# Nanobody substitutions at the surface of UPF0102 protein EV700_3316

The target is UPF0102 protein EV700_3316, from Pseudomonadota.

Target sequence: MESPTPLHLAAGQAAEDAACDFLAREGYHPLYRNFRSRRGEIDIIAIRGDLLVFVEVRYRASDSFGGALASVSRSKQQKIIATARYFLHHRPRFSDRAVRFDVIAITGNPGHWQFQWIPAAFLAE

Starting nanobody, numbered sequentially along the chain: EVQLVESGGGLVQAGGSLRLSCAASGFNVRDYITDWYRQAPGKQRVVVASIIDPDWTYYSNSVKGRFTISRDNAKNTVYLQMNSLKPEDTAVYYCAAERYLSGNPDGYDYWGQGTQVTVSS

Backbone model:
């Protein structure tokens, strides 16, 4: 029996890199990746002016599943919100900024990425 | 090996100025978010200024307008220019660096050992 393949992990990491590049082209500055707390994880934290954005990245190699890729369950939303609150509590430099929770759904392969960006995909309340 | 070393502290009269330096070795400051913290006697360590990239800075309300943070990538050093110093600015000043695009929950990869600033009235 062969060892596990990292192919899916490599593709997901490449998609997350593509999401950072996409945000940078849109005028955001990515500051953190894969930020973790005991309550959850945030894929990308980025800033533009007074706006701090917590981004969930979703990836599939093909677009056969349509818009469902961009959906984030209520349970996952709550984990992201809790992690964002932890992040802000420990970083006073960001405490007065407006916050937004986005989803970036990515399909395809390196060189042929397709993006669906959903700003304000969900709210803290 | 990796180090952050603060320098430039000292004794200064109220109204005076000092420039602190945070020299990094073993990594490039351009890849890090750098903060200046201070810890006054008997108090907890608090952030006073941050630099994320050349166009992105933060200042606490207590130092805004008096302190300026800057970065020189060629010298691998972050500076804190402190003007109009007050006795309440008396503290040990620390620099701390957090890797750009890091997932570290503590937020800081490296800390300096600190430099004393004493402002006499």
């Amino acid at each position: 029996m062969e060892s596990p393949t990292p192919l899916h992990l490599a593709a997901g990491q490449a998609a997350e890199d593509a999401a950072c590049d996409f945000l940078a082209r849109e005028g955001y500055h990515p500051l953190y990746r894969n930020f973790r707390s005991r309550r959850g994880e945030i894929d990308i934290i980025a800033i533009r002016g007074d706006l701090l954005v917590f981004v969930e990245v979703r990836y599939r190699a093909s677009d056969s599943f349509g818009g469902a890729l961009a959906s984030v369950s209520r349970s996952k939303q709550q984990k992201i919100i809790a992690t964002a609150r932890y992040f802000l509590h420990h970083r006073p430099r960001f405490s007065d900024r407006a916050v937004r929770f986005d989803v970036i759904a990515i399909t395809g392969n390196p060189g042929h990425w397709q993006f669906q960006w959903i700003p304000a995909a969900f709210l803290a309340e | 090996e990796v180090q952050l070393v603060e320098s430039g502290g000292g004794l200064v009269q109220a109204g005076g100025s000092l420039r602190l330096s945070c020299a990094a070795s073993g990594f490039n400051v351009r890849d890090y978010i750098t903060d200046w913290y201070r810890q006054a006697p008997g108090k907890q360590r608090v952030v006073v200024a941050s630099i994320i990239d050349p166009d992105w800075t933060y200042y606490s309300n207590s130092v805004k307008g008096r302190f300026t943070i800057s970065r020189d990538n060629a010298k691998n050093t972050v500076y804190l220019q402190m003007n109009s110093l007050k006795p309440e600015d008396t503290a040990v000043y620390y620099c701390a660096a957090e890797r750009y695009l890091s997932g570290n929950p503590d937020g800081y990869d490296y800390w300096g050992q600190g430099t004393q600033v004493t402002v006499s009235s």

All structures and effects described here come from computational prediction, and none has been measured.

## Step 1: p.Tyr58Thr

With p.Tyr58Thr in CDR2, the binder scores above the starting design, and the substitution is carried forward. Tyrosine rests against target Arg93, whereas threonine only grazes Arg93 and Arg97. Elsewhere, binder Asp106 gains a hydrogen bond to target Tyr86. Removing the ring may ease crowding around Arg93, although the contacts do not establish this.

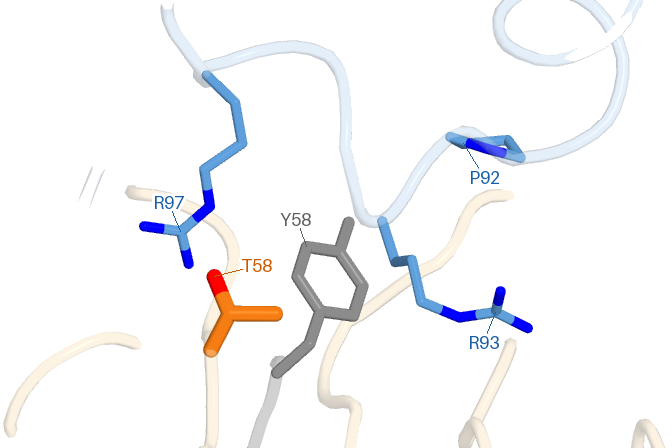
Close-up of p.Tyr58Thr, with the old side chain in gray, the new one in orange, and target Pro92, Arg93 and Arg97 in blue. Dashes in these pictures mark polar contacts in a single prediction; some don't hold up in repeat predictions, and the text doesn't count them.

## Step 2: p.Ser50Glu

The CDR2 substitution p.Ser50Glu scores far below the best design so far and is dropped. Serine lies against target Arg93, and glutamate forms a salt bridge with it. The surroundings rearrange: binder Ile33 loses Arg93, and binder Val47 shifts from target Pro92 to Arg93. The longer, charged side chain may disturb the local fit more than its salt bridge can repay.

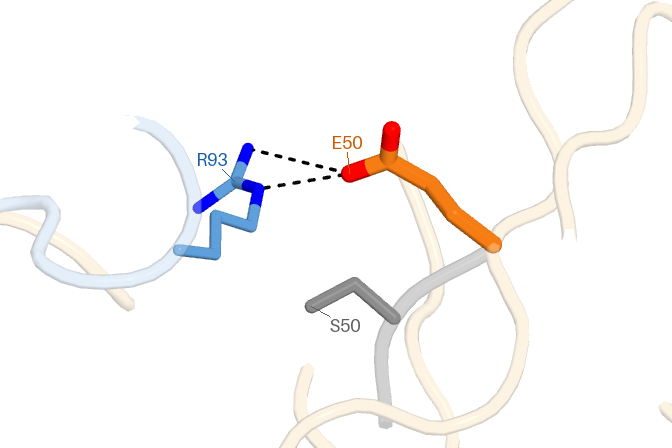
The p.Ser50Glu substitution beside target Arg93.

## Step 3: p.Ile33Thr

In CDR1, p.Ile33Thr scores far below the best design so far, so isoleucine stays. Its hydrocarbon side chain nestles against target Tyr32 and Arg93, while threonine offers a hydrogen bond to Arg93 instead. The bond from binder Asp106 to target Tyr86 also disappears. A small polar group appears to be a poor replacement for nonpolar coverage here.

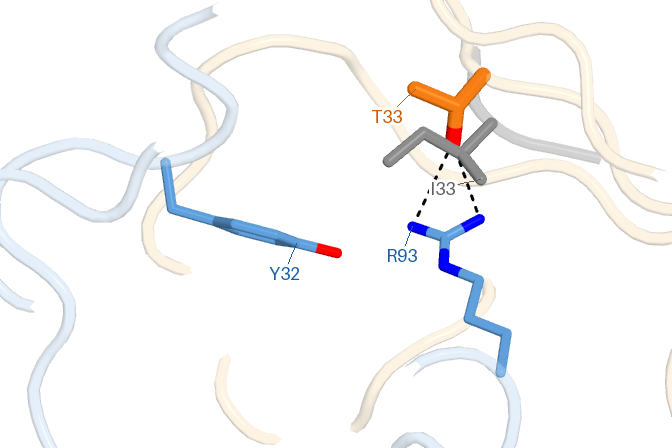
The p.Ile33Thr substitution with target Tyr32 and Arg93.

## Step 4: p.Trp56Ile

The variant carrying p.Trp56Ile in CDR2 scores above the best design so far and takes its place. Tryptophan touches target Ile47, whereas isoleucine settles against target His29. The gain comes despite the loss of a hydrogen bond from binder Tyr100 to the backbone of target Pro30. A compact hydrophobic residue may fit these target strands more easily than a broad indole ring.

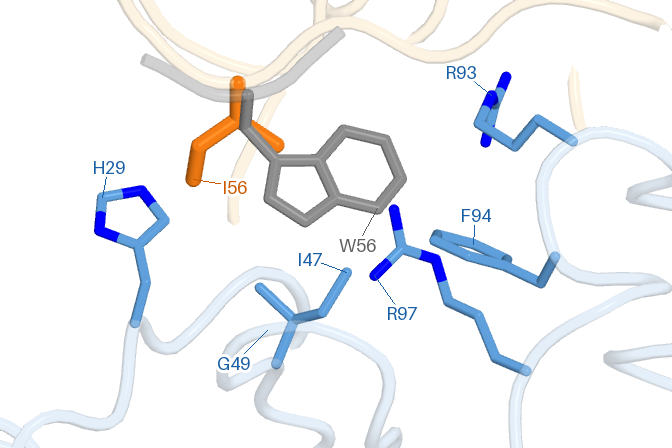
The p.Trp56Ile substitution among target His29, Ile47, Gly49, Arg93, Phe94 and Arg97.

## Step 5: p.Leu101Gln

Introducing p.Leu101Gln into CDR3 leaves the binder about level with the best design so far, and leucine is retained. Leucine lies along target Pro30, Leu31, Tyr32 and Arg33. Glutamine gives up that packing but preserves the main-chain hydrogen bond with Leu31, suggesting that backbone pairing matters more than the side chain at this position.

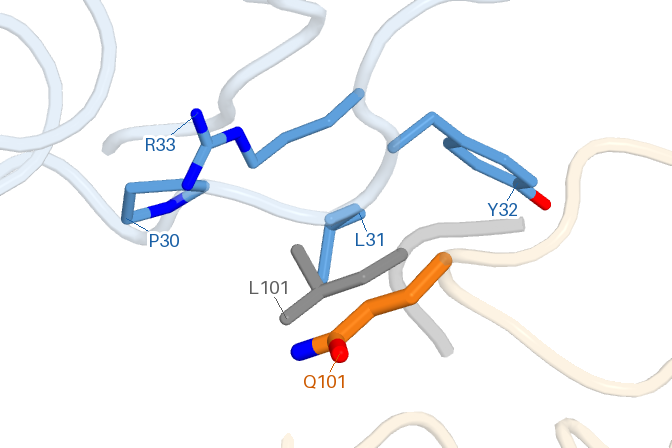
The p.Leu101Gln substitution alongside target Pro30, Leu31, Tyr32 and Arg33.

## Step 6: p.Glu98Tyr

The CDR3 substitution p.Glu98Tyr scores far below the best design so far and is discarded. Glutamate leans on target Tyr32, hydrogen-bonds to it, and forms salt bridges with target Arg91 and Arg93. The tyrosine variant cannot be placed reliably on the target, so its contacts are unknown. Lost charge is a plausible cause, although added bulk could contribute.

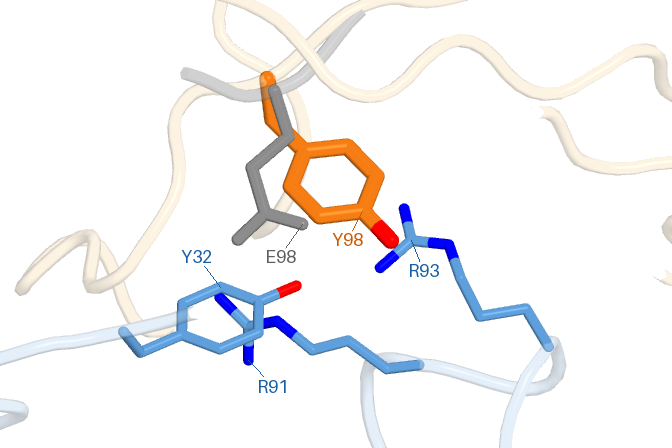
The p.Glu98Tyr variant laid onto the earlier design's pose, with target Tyr32, Arg91 and Arg93.

## Step 7: p.Gly103Gln

With p.Gly103Gln in CDR3, the binder scores on a par with the best design so far, and glycine stays. Glycine skims the target from Arg33 to Arg36. Glutamine makes firmer contact with target Asn34, and binder Ile56 reaches target Ile47. There seems to be room for a side chain, but little reward for this one.

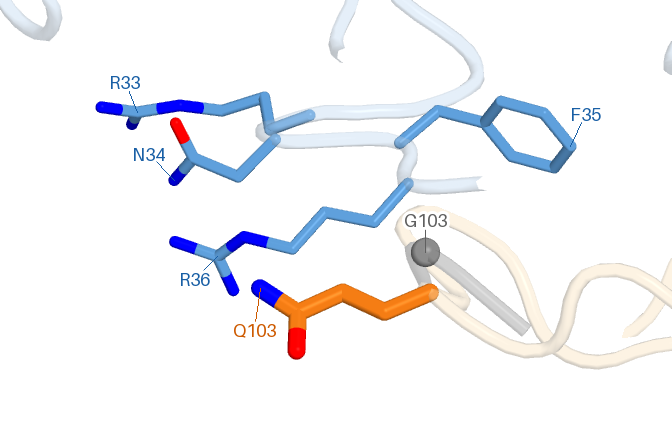
The p.Gly103Gln substitution near target Arg33, Asn34, Phe35 and Arg36.

## Step 8: p.Tyr108Asp

The CDR3 variant p.Tyr108Asp roughly ties with the best design so far and is not kept. A hydrogen bond to target Arg93 becomes a salt bridge, while binder Pro105 loses contact with target Tyr86. Because binder Asp35 and Glu98 already pair with this arginine, further negative charge may have little to add.

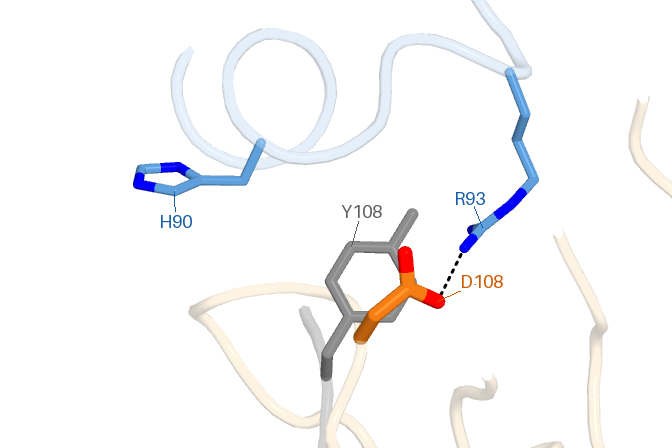
The p.Tyr108Asp substitution with target His90 and Arg93.

## Step 9: p.Glu98Ile

Placing p.Glu98Ile in CDR3 sends the score far below that of the best design so far, and glutamate remains. The prediction yields no dependable arrangement of the complex. Isoleucine can supply neither the hydrogen bond to target Tyr32 nor the salt bridges to target Arg91 and Arg93. Since aromatic and aliphatic replacements both fare badly, the missing carboxylate is a likelier explanation than size alone.

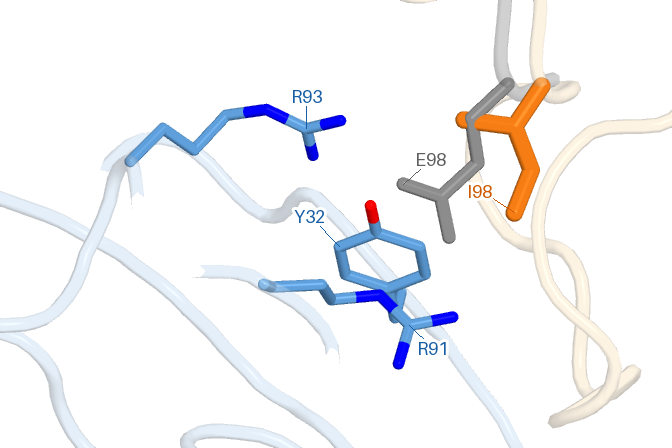
The p.Glu98Ile substitution with target Tyr32, Arg91 and Arg93.

## Step 10: p.Asp106Met

The score with p.Asp106Met in CDR3 is essentially that of the best design so far, which keeps its aspartate. At this stage, aspartate only brushes target Tyr86 and Arg91, and methionine does the same. Such indifference to charge and shape suggests a position at the rim of the interface.

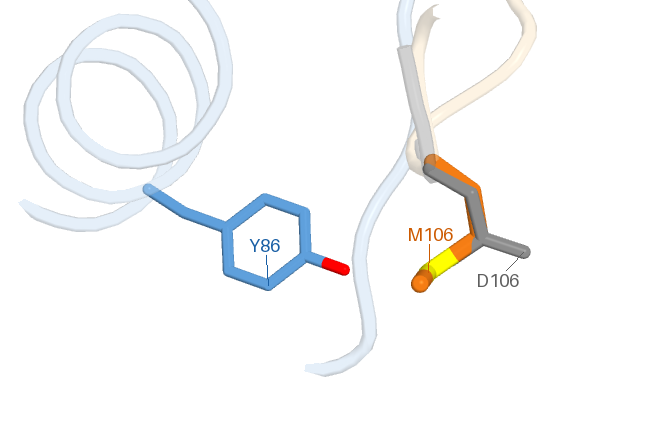
The p.Asp106Met substitution near target Tyr86.

## Step 11: p.Ser102Ile

The CDR3 substitution p.Ser102Ile scores below the best design so far and is set aside. Serine has only glancing contact with target Leu31, Tyr32 and Arg33, and isoleucine finds no consistent partner. Binder Leu101 also loses target Tyr32 and Arg33, and binder Pro105 loses target Tyr86. The bulky, β-branched residue may reshape the loop and displace its neighbors.

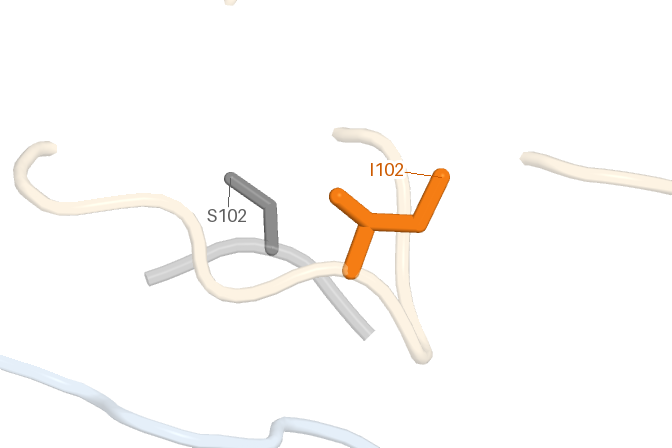
The p.Ser102Ile substitution, with no target residue close enough to be drawn.

## Step 12: p.Asp35Lys

Reversing a CDR1 charge with p.Asp35Lys gives a score far below that of the best design so far, so aspartate is retained. It sits against target Arg93 and forms a salt bridge with it, whereas the lysine variant has no trustworthy placement. Lysine would bring positive charge toward the arginine, probably turning attraction into repulsion.

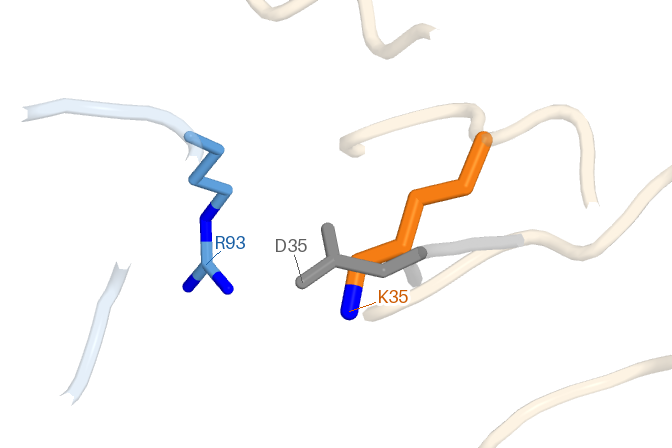
The p.Asp35Lys substitution beside target Arg93.

## Step 13: p.Asp35Ser

At the same position, p.Asp35Ser scores far below the best design so far and is dropped. The geometry of the complex is again uncertain. Serine is small and neutral, so repulsion and crowding cannot readily account for both results. The simplest shared explanation is loss of the salt bridge to target Arg93.

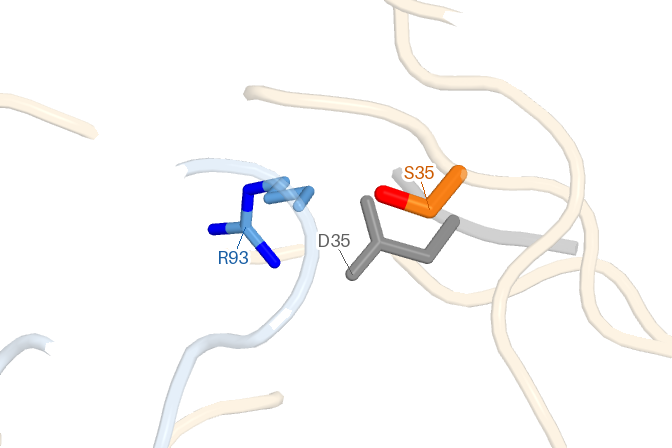
The p.Asp35Ser substitution beside target Arg93.

## Step 14: p.Asp53Leu

In CDR2, p.Asp53Leu scores above the best design so far and is carried forward. Aspartate scarcely reaches target His29, while leucine fits against both His29 and Leu31. Binder Ile56 moves from target His29 to Ile47, and binder Leu101 loses target Tyr32. Binder Ser102 and Gly103 gain main-chain hydrogen bonds with target Arg33. A nonpolar side chain probably suits this patch better than a carboxylate, and may help CDR3 settle along the strand.

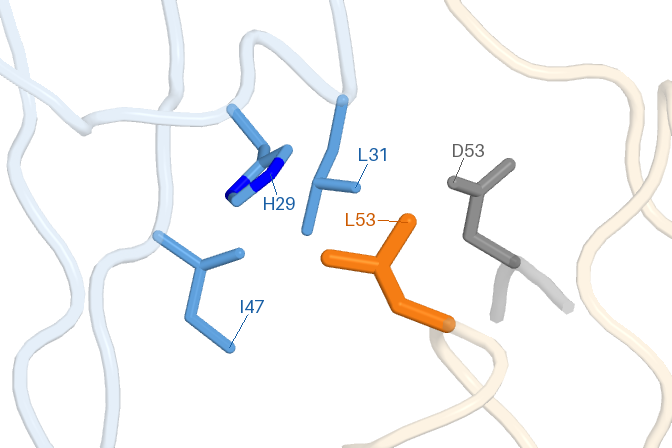
The p.Asp53Leu substitution with target His29, Leu31 and Ile47.

## Step 15: p.Glu98Asp

Shortening a CDR3 side chain with p.Glu98Asp leaves the score about even with the best design so far, and glutamate stays. Aspartate preserves the hydrogen bond to target Tyr32 and the salt bridges to target Arg91 and Arg93, although binder Ser102 and Gly103 lose their backbone bonds to target Arg33. Set beside the tyrosine and isoleucine variants, this suggests that the acidic group matters more than its exact reach.

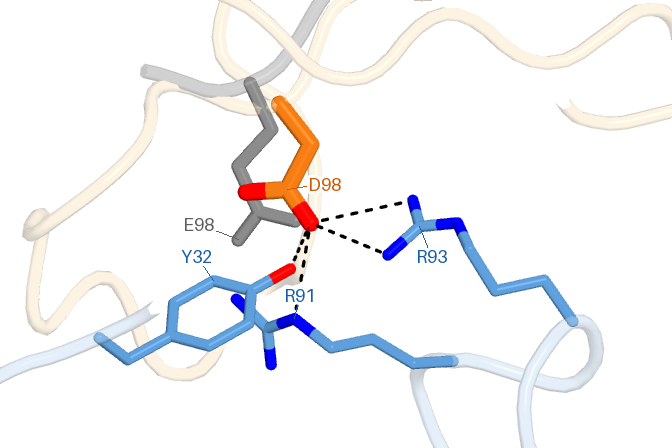
The p.Glu98Asp substitution with target Tyr32, Arg91 and Arg93.

## Step 16: p.Ile33Met

The CDR1 variant p.Ile33Met scores much like the best design so far and is not adopted. Methionine maintains contact with target Tyr32 and Arg93 and extends to Leu31, while binder Ser50 and Tyr108 lose their interactions with Arg93. Given the threonine result, the position appears to need a sizable hydrophobic residue but to accept different shapes.

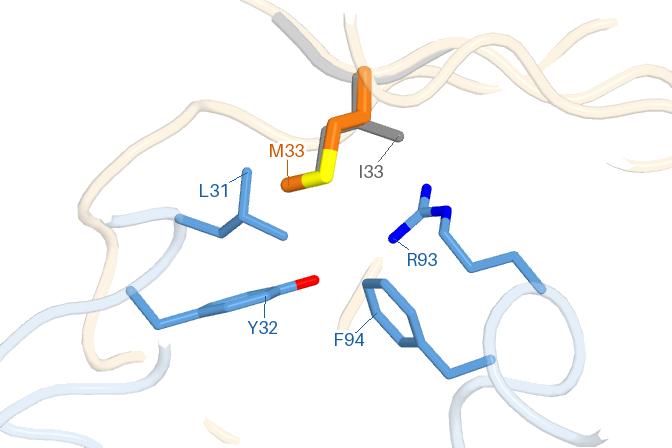
The p.Ile33Met substitution among target Leu31, Tyr32, Arg93 and Phe94.

## Step 17: p.Arg99Tyr

With p.Arg99Tyr in CDR3, the binder scores far below the best design so far, and arginine is kept. Arginine only grazes target Leu31, and tyrosine makes no lasting target contact. However, binder Leu101 loses its packing against target Pro30 and Leu31, along with its backbone bond to Leu31. Arginine may therefore act indirectly, supporting the loop shape that presents Leu101.

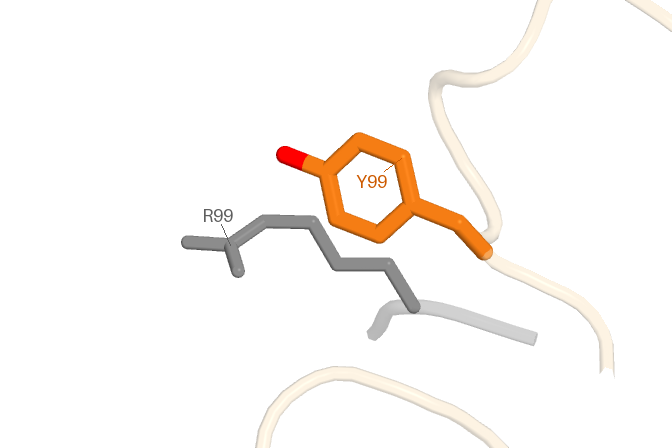
The p.Arg99Tyr substitution, with no target residue near enough to be shown.

## The design carrying p.Asp53Leu/p.Trp56Ile/p.Tyr58Thr

The best design overall combines p.Asp53Leu/p.Trp56Ile/p.Tyr58Thr, all in CDR2. It scores far above the starting design, and its interface is predicted with confidence.

Final sequence: EVQLVESGGGLVQAGGSLRLSCAASGFNVRDYITDWYRQAPGKQRVVVASIILPDITTYSNSVKGRFTISRDNAKNTVYLQMNSLKPEDTAVYYCAAERYLSGNPDGYDYWGQGTQVTVSS

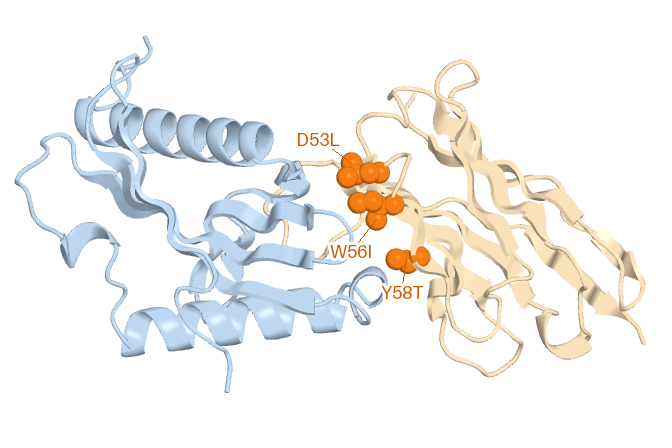
The whole final complex, with the target in pale blue, the binder in pale orange, and side chains that differ from the start as orange spheres.

## What this target wants from a binder

The predictions favor acidic side chains at binder positions 35 and 98. Asp35 pairs with target Arg93, while either glutamate or aspartate at 98 engages target Tyr32, Arg91 and Arg93. Beside these charges, binder position 33 does best with isoleucine or methionine covering target Tyr32 and Arg93.

In CDR2, the favored residues are aliphatic at 53 and 56, facing target His29, Leu31 and Ile47, with threonine preferred to tyrosine at 58. In CDR3, residues 101 to 103 pair with the target backbone at Leu31 and Arg33, an arrangement that binder Arg99 and Ser102 appear to support. The replacements tried at binder positions 101, 103, 106 and 108 make little difference.

The predictions argue against removing either key acid, placing a small polar residue at 33, or introducing glutamate at 50, even though it forms a salt bridge. They also disfavor tyrosine at 99 and isoleucine at 102, where a side chain with little target contact of its own seems able to unsettle the loop around it.